Interviewer: The target is the RNA-binding protein KhpA from Deinococci, possibly one domain of it: MVVELVTYIAQNLVADPDRLEVEAREGGRGLTINIRCAKGDAGRIIGRGGRTINSIRTLARAAAEGHERVEVQLVDA

The starting antibody Fv is: VH: EVQLVESGGGLVQPGGSLRLSCAASGFTFSYYSMNWVRQAPGKGLEWVSYISKDGDSTYYADSVKGRFTISRDNAKNSLYLQMNSLRAEDTAVYYCARNHFTIIGPRIALTFDYWGQGTLVTVSS VL: DIVMTQSPLSLPVTPGEPASISCRSSQSLLISNGKNYFDWYLQKPGQSPQLLIYLASRRFSGVPDRFSGSGSGTDFTLKISRVEAEDVGVYYCMQHVTLYTFGQGTRLEIK

Here is the predicted structure of the unmutated complex.
Amino acid sequence: MVVELVTYIAQNLVADPDRLEVEAREGGRGLTINIRCAKGDAGRIIGRGGRTINSIRTLARAAAEGHERVEVQLVDA
Amino acid sequence: EVQLVESGGGLVQPGGSLRLSCAASGFTFSYYSMNWVRQAPGKGLEWVSYISKDGDSTYYADSVKGRFTISRDNAKNSLYLQMNSLRAEDTAVYYCARNHFTIIGPRIALTFDYWGQGTLVTVSS
Amino acid sequence: DIVMTQSPLSLPVTPGEPASISCRSSQSLLISNGKNYFDWYLQKPGQSPQLLIYLASRRFSGVPDRFSGSGSGTDFTLKISRVEAEDVGVYYCMQHVTLYTFGQGTRLEIK
């Protein structure tokens, strides 16, 4: 599932996977995935110039198969 | 919009059976574990049963174990509760409820984010 | 078995005043991941329950910020900073460490 894919990717990016949180909300307007992590791990998820988080978004949209509106957000814990 | 609509409640004699249904719409049903929760008239909430998203894991409250069976049909976006050997104390409004899940490291927290309107089951002679 | 005990069972309030509801569990709800597996639900008159607070302190989407949850381990509190007429109903706490157990409910009423 999309949330499991995002979780797997994020787990392999962060230094502290035990503090990683991933939750998804699905409704009529699409899927929103919120990521929370330890403060020191935010940069690992975002990546230089946002390249990493944009790659996560691309993979999440591909995995959603027909979900045109998939959002992935890093939120403050 | 997320909708859950229960049906199949009614009046039944003790020892009888009923099958409840919950029709889901507005979300991808197969992504979510589901529950039945009941409320006797004038009383509080009591969890009844759980089923995992793929149907492979089920759990029951001790008060219904062996008498009630939870099932789902993901192709029909439907949740079911087969209730057998009904007793007066099973009289309640039965709600279906969706789990909101949060993955936290290797664990999952499961709450009840959306509930149906409920269907009344009355067990009386 | 985990027992959830709410107090008070009935809570008359004046509109605009704060309100506080307590819930105590017979066992700690704090898991090794640092999270409390504890929720608050509201059932308004004639309606099905709705989620207010999950994981002890996290507001569910659409819940007004006058609602806040706090506490850890065995003692939890729901606070409403300024009660409004639409807040009337029965508030239930719930644990989800071992299956699910609800508290007996707290009826909030306008006096």

How does it sit?

Designer: CDR-H3 runs along the target's strand from Glu21 to Glu26, making backbone hydrogen bonds to Leu20 and Val22, while VL meets the strand's charged side chains. Binder residues carry VH or VL, all others are the target's, and numbering is sequential along each chain. Every structure and change in binding here is predicted, not measured.

Interviewer: The first step combines VH Thr28 to Asn, VH Lys53 to Asp and VH Pro106 to Ala. The originals respectively hydrogen-bond to Glu26, form a salt bridge with Glu4 and graze Asp18. Is binding increased, decreased or unchanged?

Designer: Decreased, in the prediction. None of the replacements holds a contact. Putting an acid near Glu4 plausibly hurts, though that mutation isn't isolated.

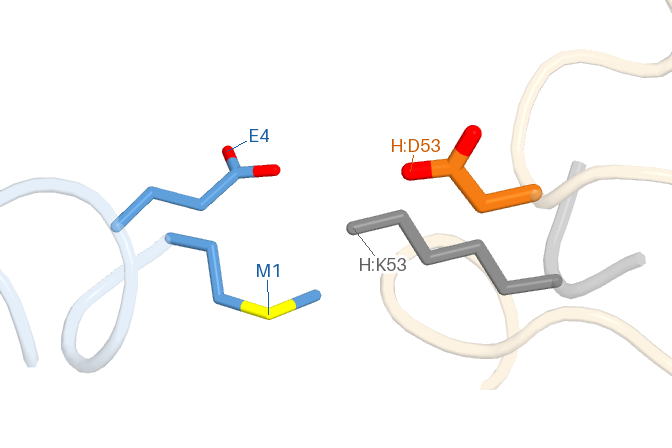
VH Lys53 to Asp near Met1 and Glu4, with the old side chain gray, the new orange and target residues blue. Here and below, any dashes link polar atoms that lie close in one sampled model; a bond that most other predictions lack is treated as absent in the text.

Interviewer: Does VH Thr28 to Asp alone, replacing that partner of Glu26, impair binding?

Designer: No, predicted binding is left intact. Aspartate only brushes Glu26, so the hydrogen bond seems dispensable. The parent sequence, our best so far, changes only with an improvement, so it stays.

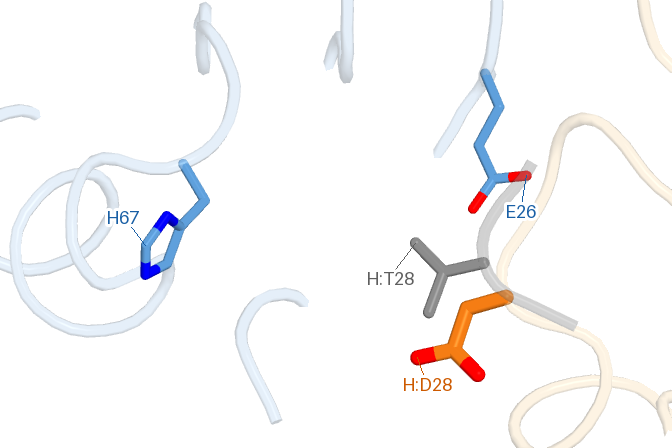
VH Thr28 to Asp near Glu26 and His67.

Interviewer: VH Arg98 grazes Glu26, VH Ile103 rests on Thr7 and bonds to Val22's backbone, and VL Ser61 hydrogen-bonds to Arg25. With VH Arg98 to Ala, VH Ile103 to Val and VL Ser61 to Lys, is the complex more or less stable?

Designer: Far less stable, as modelled, with no reliable placement. Lysine might repel Arg25, but the cause is unresolved.

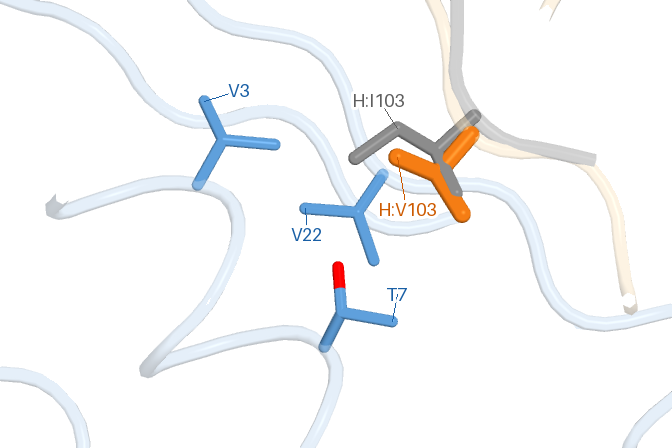
VH Ile103 to Val near Val3, Thr7 and Val22.

Interviewer: How would you classify VH His100 to Tyr, where histidine hydrogen-bonds to Glu23?

Designer: Predicted binding is about unchanged. Tyrosine keeps the bond and leans against Glu23 and Arg25, suggesting either polar ring serves.

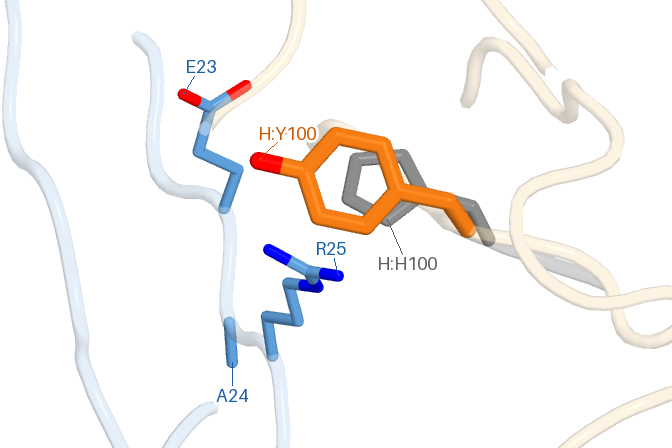
VH His100 to Tyr beside Glu23, Ala24 and Arg25.

Interviewer: Take VH Gly105 to Leu, VL Tyr54 to Leu and VL Arg58 to Lys. The glycine bonds to Leu20's backbone, the tyrosine to Glu23, and the arginine pairs with Glu21 beside Arg36. Is binding impaired?

Designer: Yes, severely, in a prediction that finds no convincing pose. Crowding at the glycine site or losing tyrosine's hydroxyl could contribute.

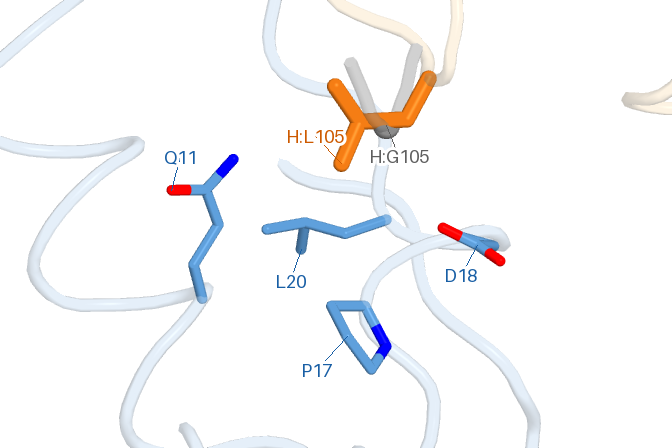
VH Gly105 to Leu, laid onto the parent's pose near Gln11, Pro17, Asp18 and Leu20.

Interviewer: What happens to stability with VH Lys53 to Tyr, VH Ile103 to Met and VL Ser61 to Pro, replacing the side chains that meet Glu4, Thr7 and Arg25?

Designer: It is predicted to fall sharply, leaving the arrangement uncertain. A charge, a branched shape and a hydroxyl disappear together, and any might matter.

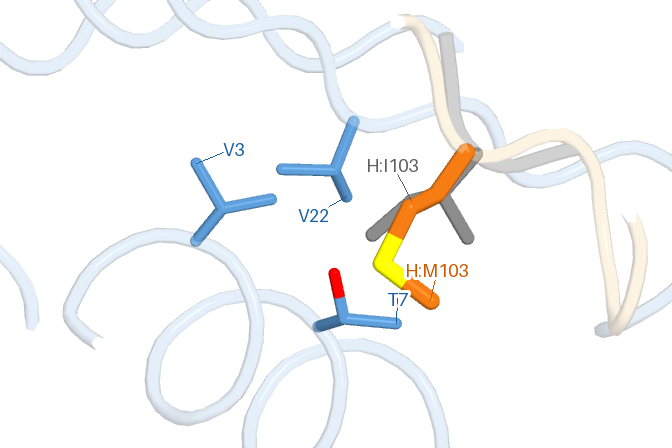
VH Ile103 to Met near Val3, Thr7 and Val22.

Interviewer: Classify VH Gly26 to Lys with VL Ser61 to Asp. The glycine has no steady contact, and the serine bonds to Arg25.

Designer: Computed binding is essentially unchanged. Aspartate forms a salt bridge with Arg25, while lysine finds no partner. The contacts don't explain why the new bridge brings no gain.

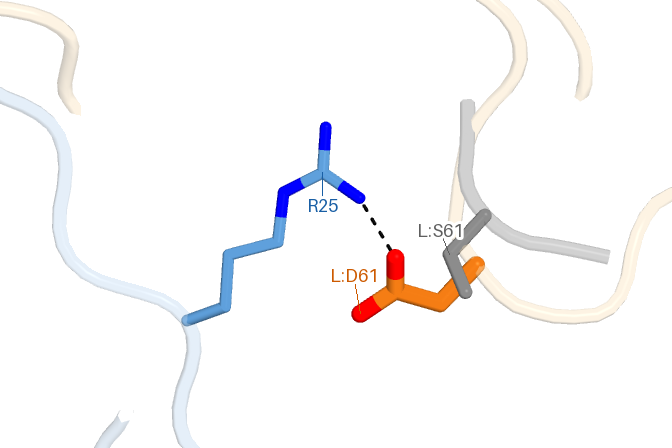
VL Ser61 to Asp beside Arg25.

Interviewer: Do VH Tyr31 to Leu, VH Arg98 to Thr and VL Tyr54 to Glu impair binding? The originals touch Met1, Glu26 and Glu23, respectively.

Designer: Yes, the expected loss is large, and no dependable pose emerges. Glutamate facing Glu23 is one suspect, since like charges repel.

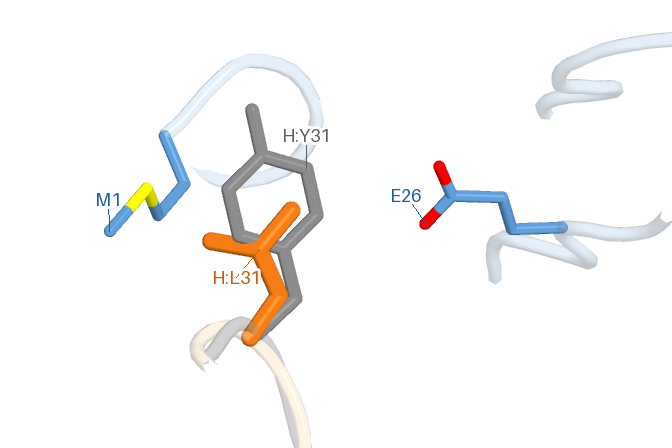
VH Tyr31 to Leu, laid onto the parent's pose near Met1 and Glu26.

Interviewer: Consider VH Tyr32 to Trp with VL Ile31 to Asn. The tyrosine lies against Glu26, and the isoleucine has no lasting contact. More or less stable?

Designer: More stable by prediction, so this becomes the parent sequence. Tryptophan spans Ala24, Arg25 and Glu26 and hydrogen-bonds to the last. VH Phe27 and VH Arg98 also engage Glu26, while VH Thr102 loses its bond to Glu23. The broader ring probably helps by covering more strand, though the mutations come together.

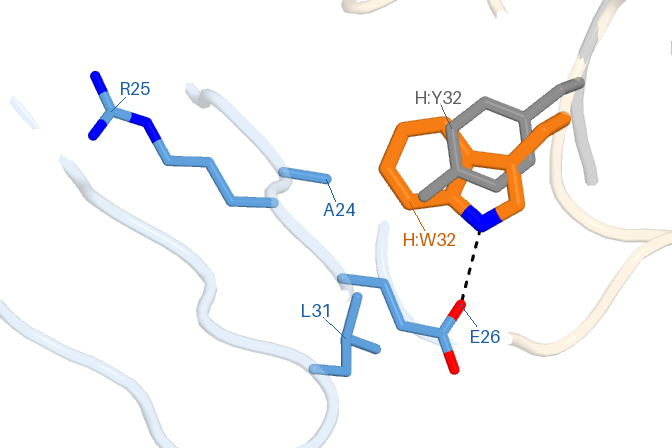
VH Tyr32 to Trp near the target's Ala24, Arg25, Glu26 and Leu31.

Interviewer: Classify VH His100 to Lys, VH Thr102 to Lys and VH Ile104 to Lys together. Histidine bonds to Glu23, threonine skims Glu21 through Glu23, and isoleucine rests on Glu21.

Designer: Predicted binding is greatly decreased, with no trustworthy pose. Opposite charge apparently isn't enough, as clustered lysines may repel each other and spoil the fit.

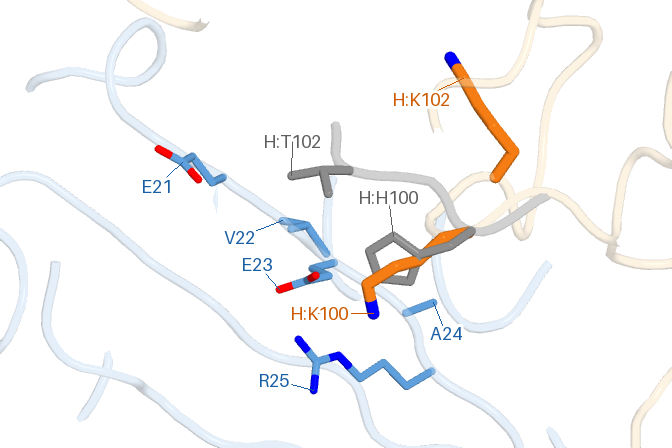
VH His100 to Lys and VH Thr102 to Lys, laid onto the parent's pose along Glu21 through Arg25.

Interviewer: Does VH Thr102 to Val alone, at that lightly touching position, impair binding?

Designer: No, it improves predicted binding and joins the parent sequence. Valine settles against Glu23, and VL Arg58 gains a salt bridge to that glutamate. With threonine's hydrogen bond already gone, a similarly shaped nonpolar group probably suits Glu23's carbon stem better.

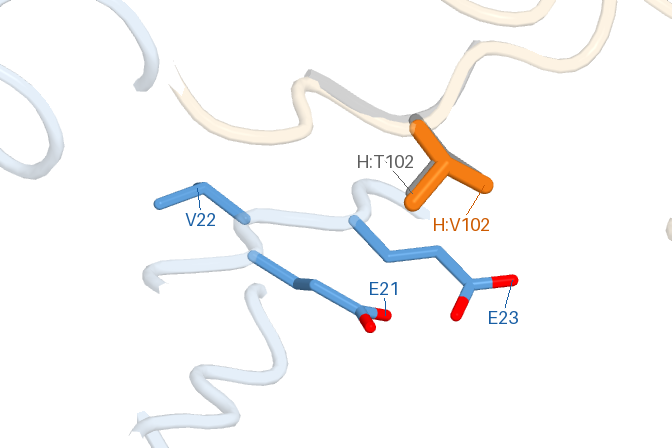
VH Thr102 to Val beside Glu21, Val22 and Glu23.

Interviewer: How stable is the complex with VH Tyr31 to Arg, VH Ile103 to Ala and VH Ile104 to Val? The old side chains contact Met1, Thr7 and Glu21.

Designer: Less stable, as computed. Arginine bridges to Glu26 and Glu68, and valine still touches Glu21. Alanine keeps the backbone bond to Val22 but loses Thr7, which may outweigh the new salt bridges.

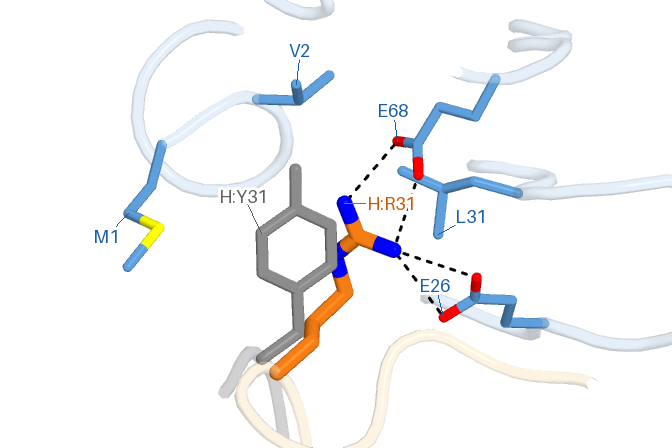
VH Tyr31 to Arg near Met1, Glu26 and Glu68.

Interviewer: Which way does binding go with VH Phe27 to Arg, VH Tyr31 to Trp and VL Lys35 to Tyr? The old rings touch Glu26 and Met1, and the lysine pairs with Glu21.

Designer: Steeply down, in the prediction. Arginine lies against His67, tryptophan spreads across a patch including Met1, Ala64 and Glu68, and tyrosine offers Glu21 only a hydrogen bond. VH Trp32 also loses Arg25. Contacts elsewhere seem a poor trade for the hold on the strand.

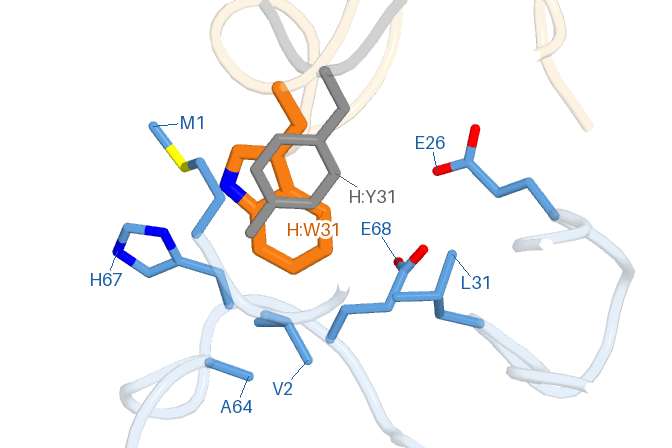
VH Tyr31 to Trp near Met1, Val2, Ala64 and Glu68.

Interviewer: Do VH Gly26 to Arg, VH Arg98 to Tyr and VH His100 to Tyr impair binding? The originals respectively graze Gly27, bond to Glu26's backbone, and bond to Glu23 while touching Arg25.

Designer: Yes, modelled binding is impaired. The tyrosines preserve both bonds, the new arginine has no steady partner, and VL Tyr54 loses a bond to Arg25. Tyrosine at VH position 100 is tolerated alone in the starting design, which hints at the other mutations, but the contacts give no clear cause.

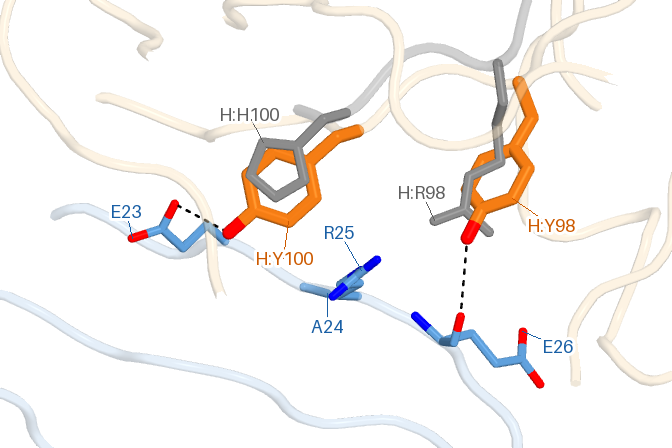
VH His100 to Tyr and VH Arg98 to Tyr along Glu23 through Glu26.

Interviewer: VH Asp56 to Gly, VH Thr111 to Ser and VL Phe60 to Tyr all replace residues without steady target contacts. More or less stable?

Designer: More stable, as predicted, and all three enter the parent sequence. The tyrosine lies against Arg25 and VL Ser61 regains its bond there, although VL Arg58 loses its bridge to Glu23. Better enclosure of Arg25 is a plausible reason, but the VH mutations may help indirectly.

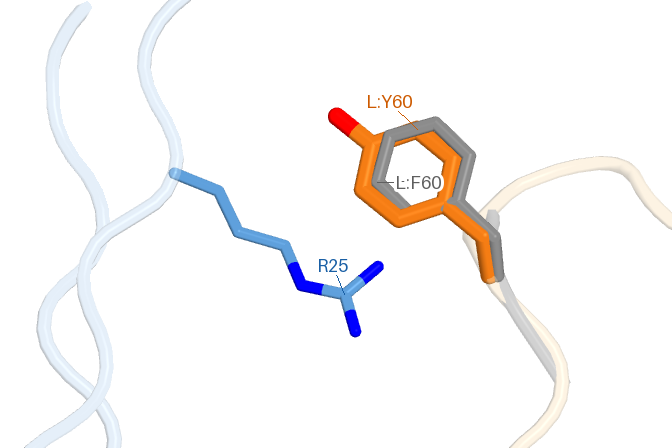
VL Phe60 to Tyr beside Arg25.

Interviewer: Classify VL Val97 to Ala with VL Thr98 to Asn, where neither original holds the target.

Designer: Expected binding is about unchanged. Neither replacement engages it either, so these CDR-L3 positions seem peripheral.

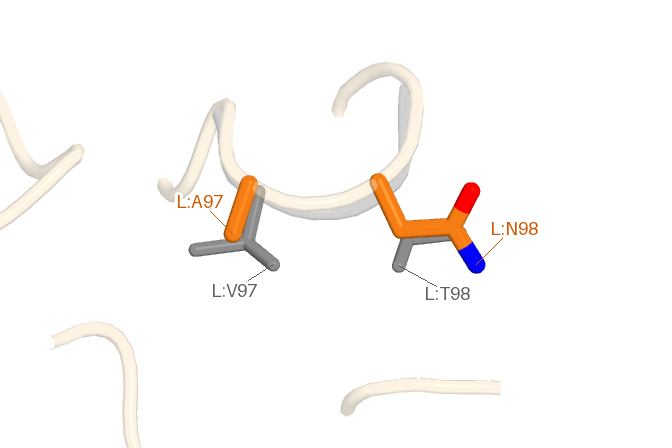
VL Val97 to Ala and VL Thr98 to Asn, with no target residue close enough to draw.

Interviewer: Do VH Ser57 to Thr and VH Pro106 to Lys impair binding? Serine lacks a steady contact, and proline brushes Asp18.

Designer: No, predicted binding stays about level. Neither replacement finds a lasting partner, so a nearby acid apparently doesn't guarantee lysine a salt bridge.

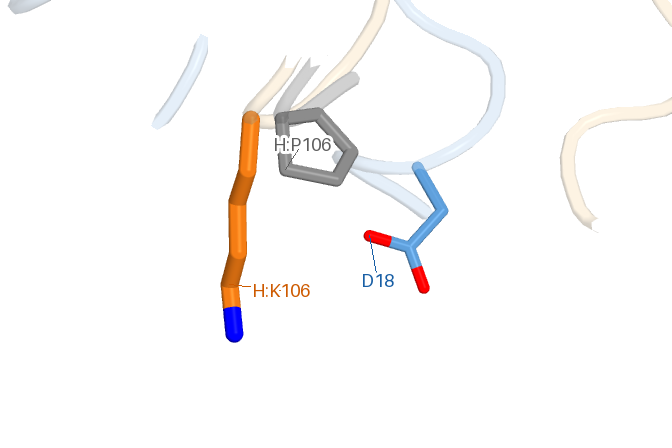
VH Pro106 to Lys near Asp18.

Interviewer: Which design is best overall?

Designer: The one carrying VH Tyr32 to Trp, VH Asp56 to Gly, VH Thr102 to Val, VH Thr111 to Ser, VL Ile31 to Asn and VL Phe60 to Tyr. Its interface is confidently modelled, and its predicted binding is far better than at the start: VH: EVQLVESGGGLVQPGGSLRLSCAASGFTFSYWSMNWVRQAPGKGLEWVSYISKDGGSTYYADSVKGRFTISRDNAKNSLYLQMNSLRAEDTAVYYCARNHFVIIGPRIALSFDYWGQGTLVTVSS VL: DIVMTQSPLSLPVTPGEPASISCRSSQSLLNSNGKNYFDWYLQKPGQSPQLLIYLASRRYSGVPDRFSGSGSGTDFTLKISRVEAEDVGVYYCMQHVTLYTFGQGTRLEIK

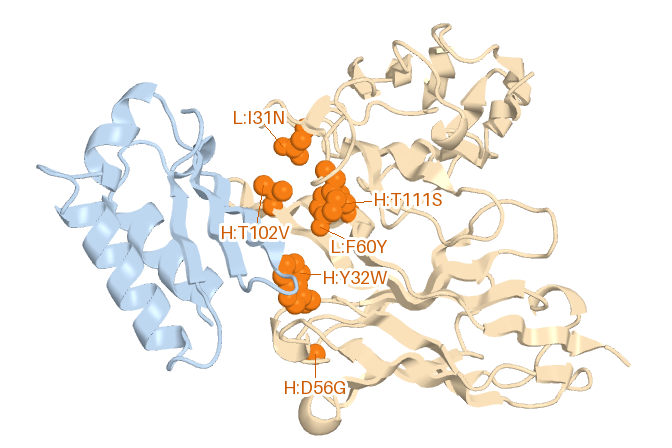
The final complex, with the target pale blue, the binder pale orange and side chains that differ from the start as orange spheres.

Interviewer: What does this target want from a binder?

Designer: The predictions favor a close fit along its exposed strand. VH Ile103 and VH Gly105 supply backbone hydrogen bonds, while nonpolar side chains at VH positions 101 to 104 cover Val3, Thr7, Glu21 and Glu23. Valine at VH position 102 is the one gain isolated to a single mutation.

They also favor aromatic rings around Glu23 through Glu26, from VH Trp32, VH His100, VL Tyr54 and VL Tyr60, and well-placed positive charges, with VH Lys53 at Glu4 and VL Lys35 and VL Arg58 at Glu21. On the less certain evidence of combined mutations, they argue against crowding CDR-H3 with lysines, replacing VH Ile103 or VL Tyr54, and giving up established salt bridges.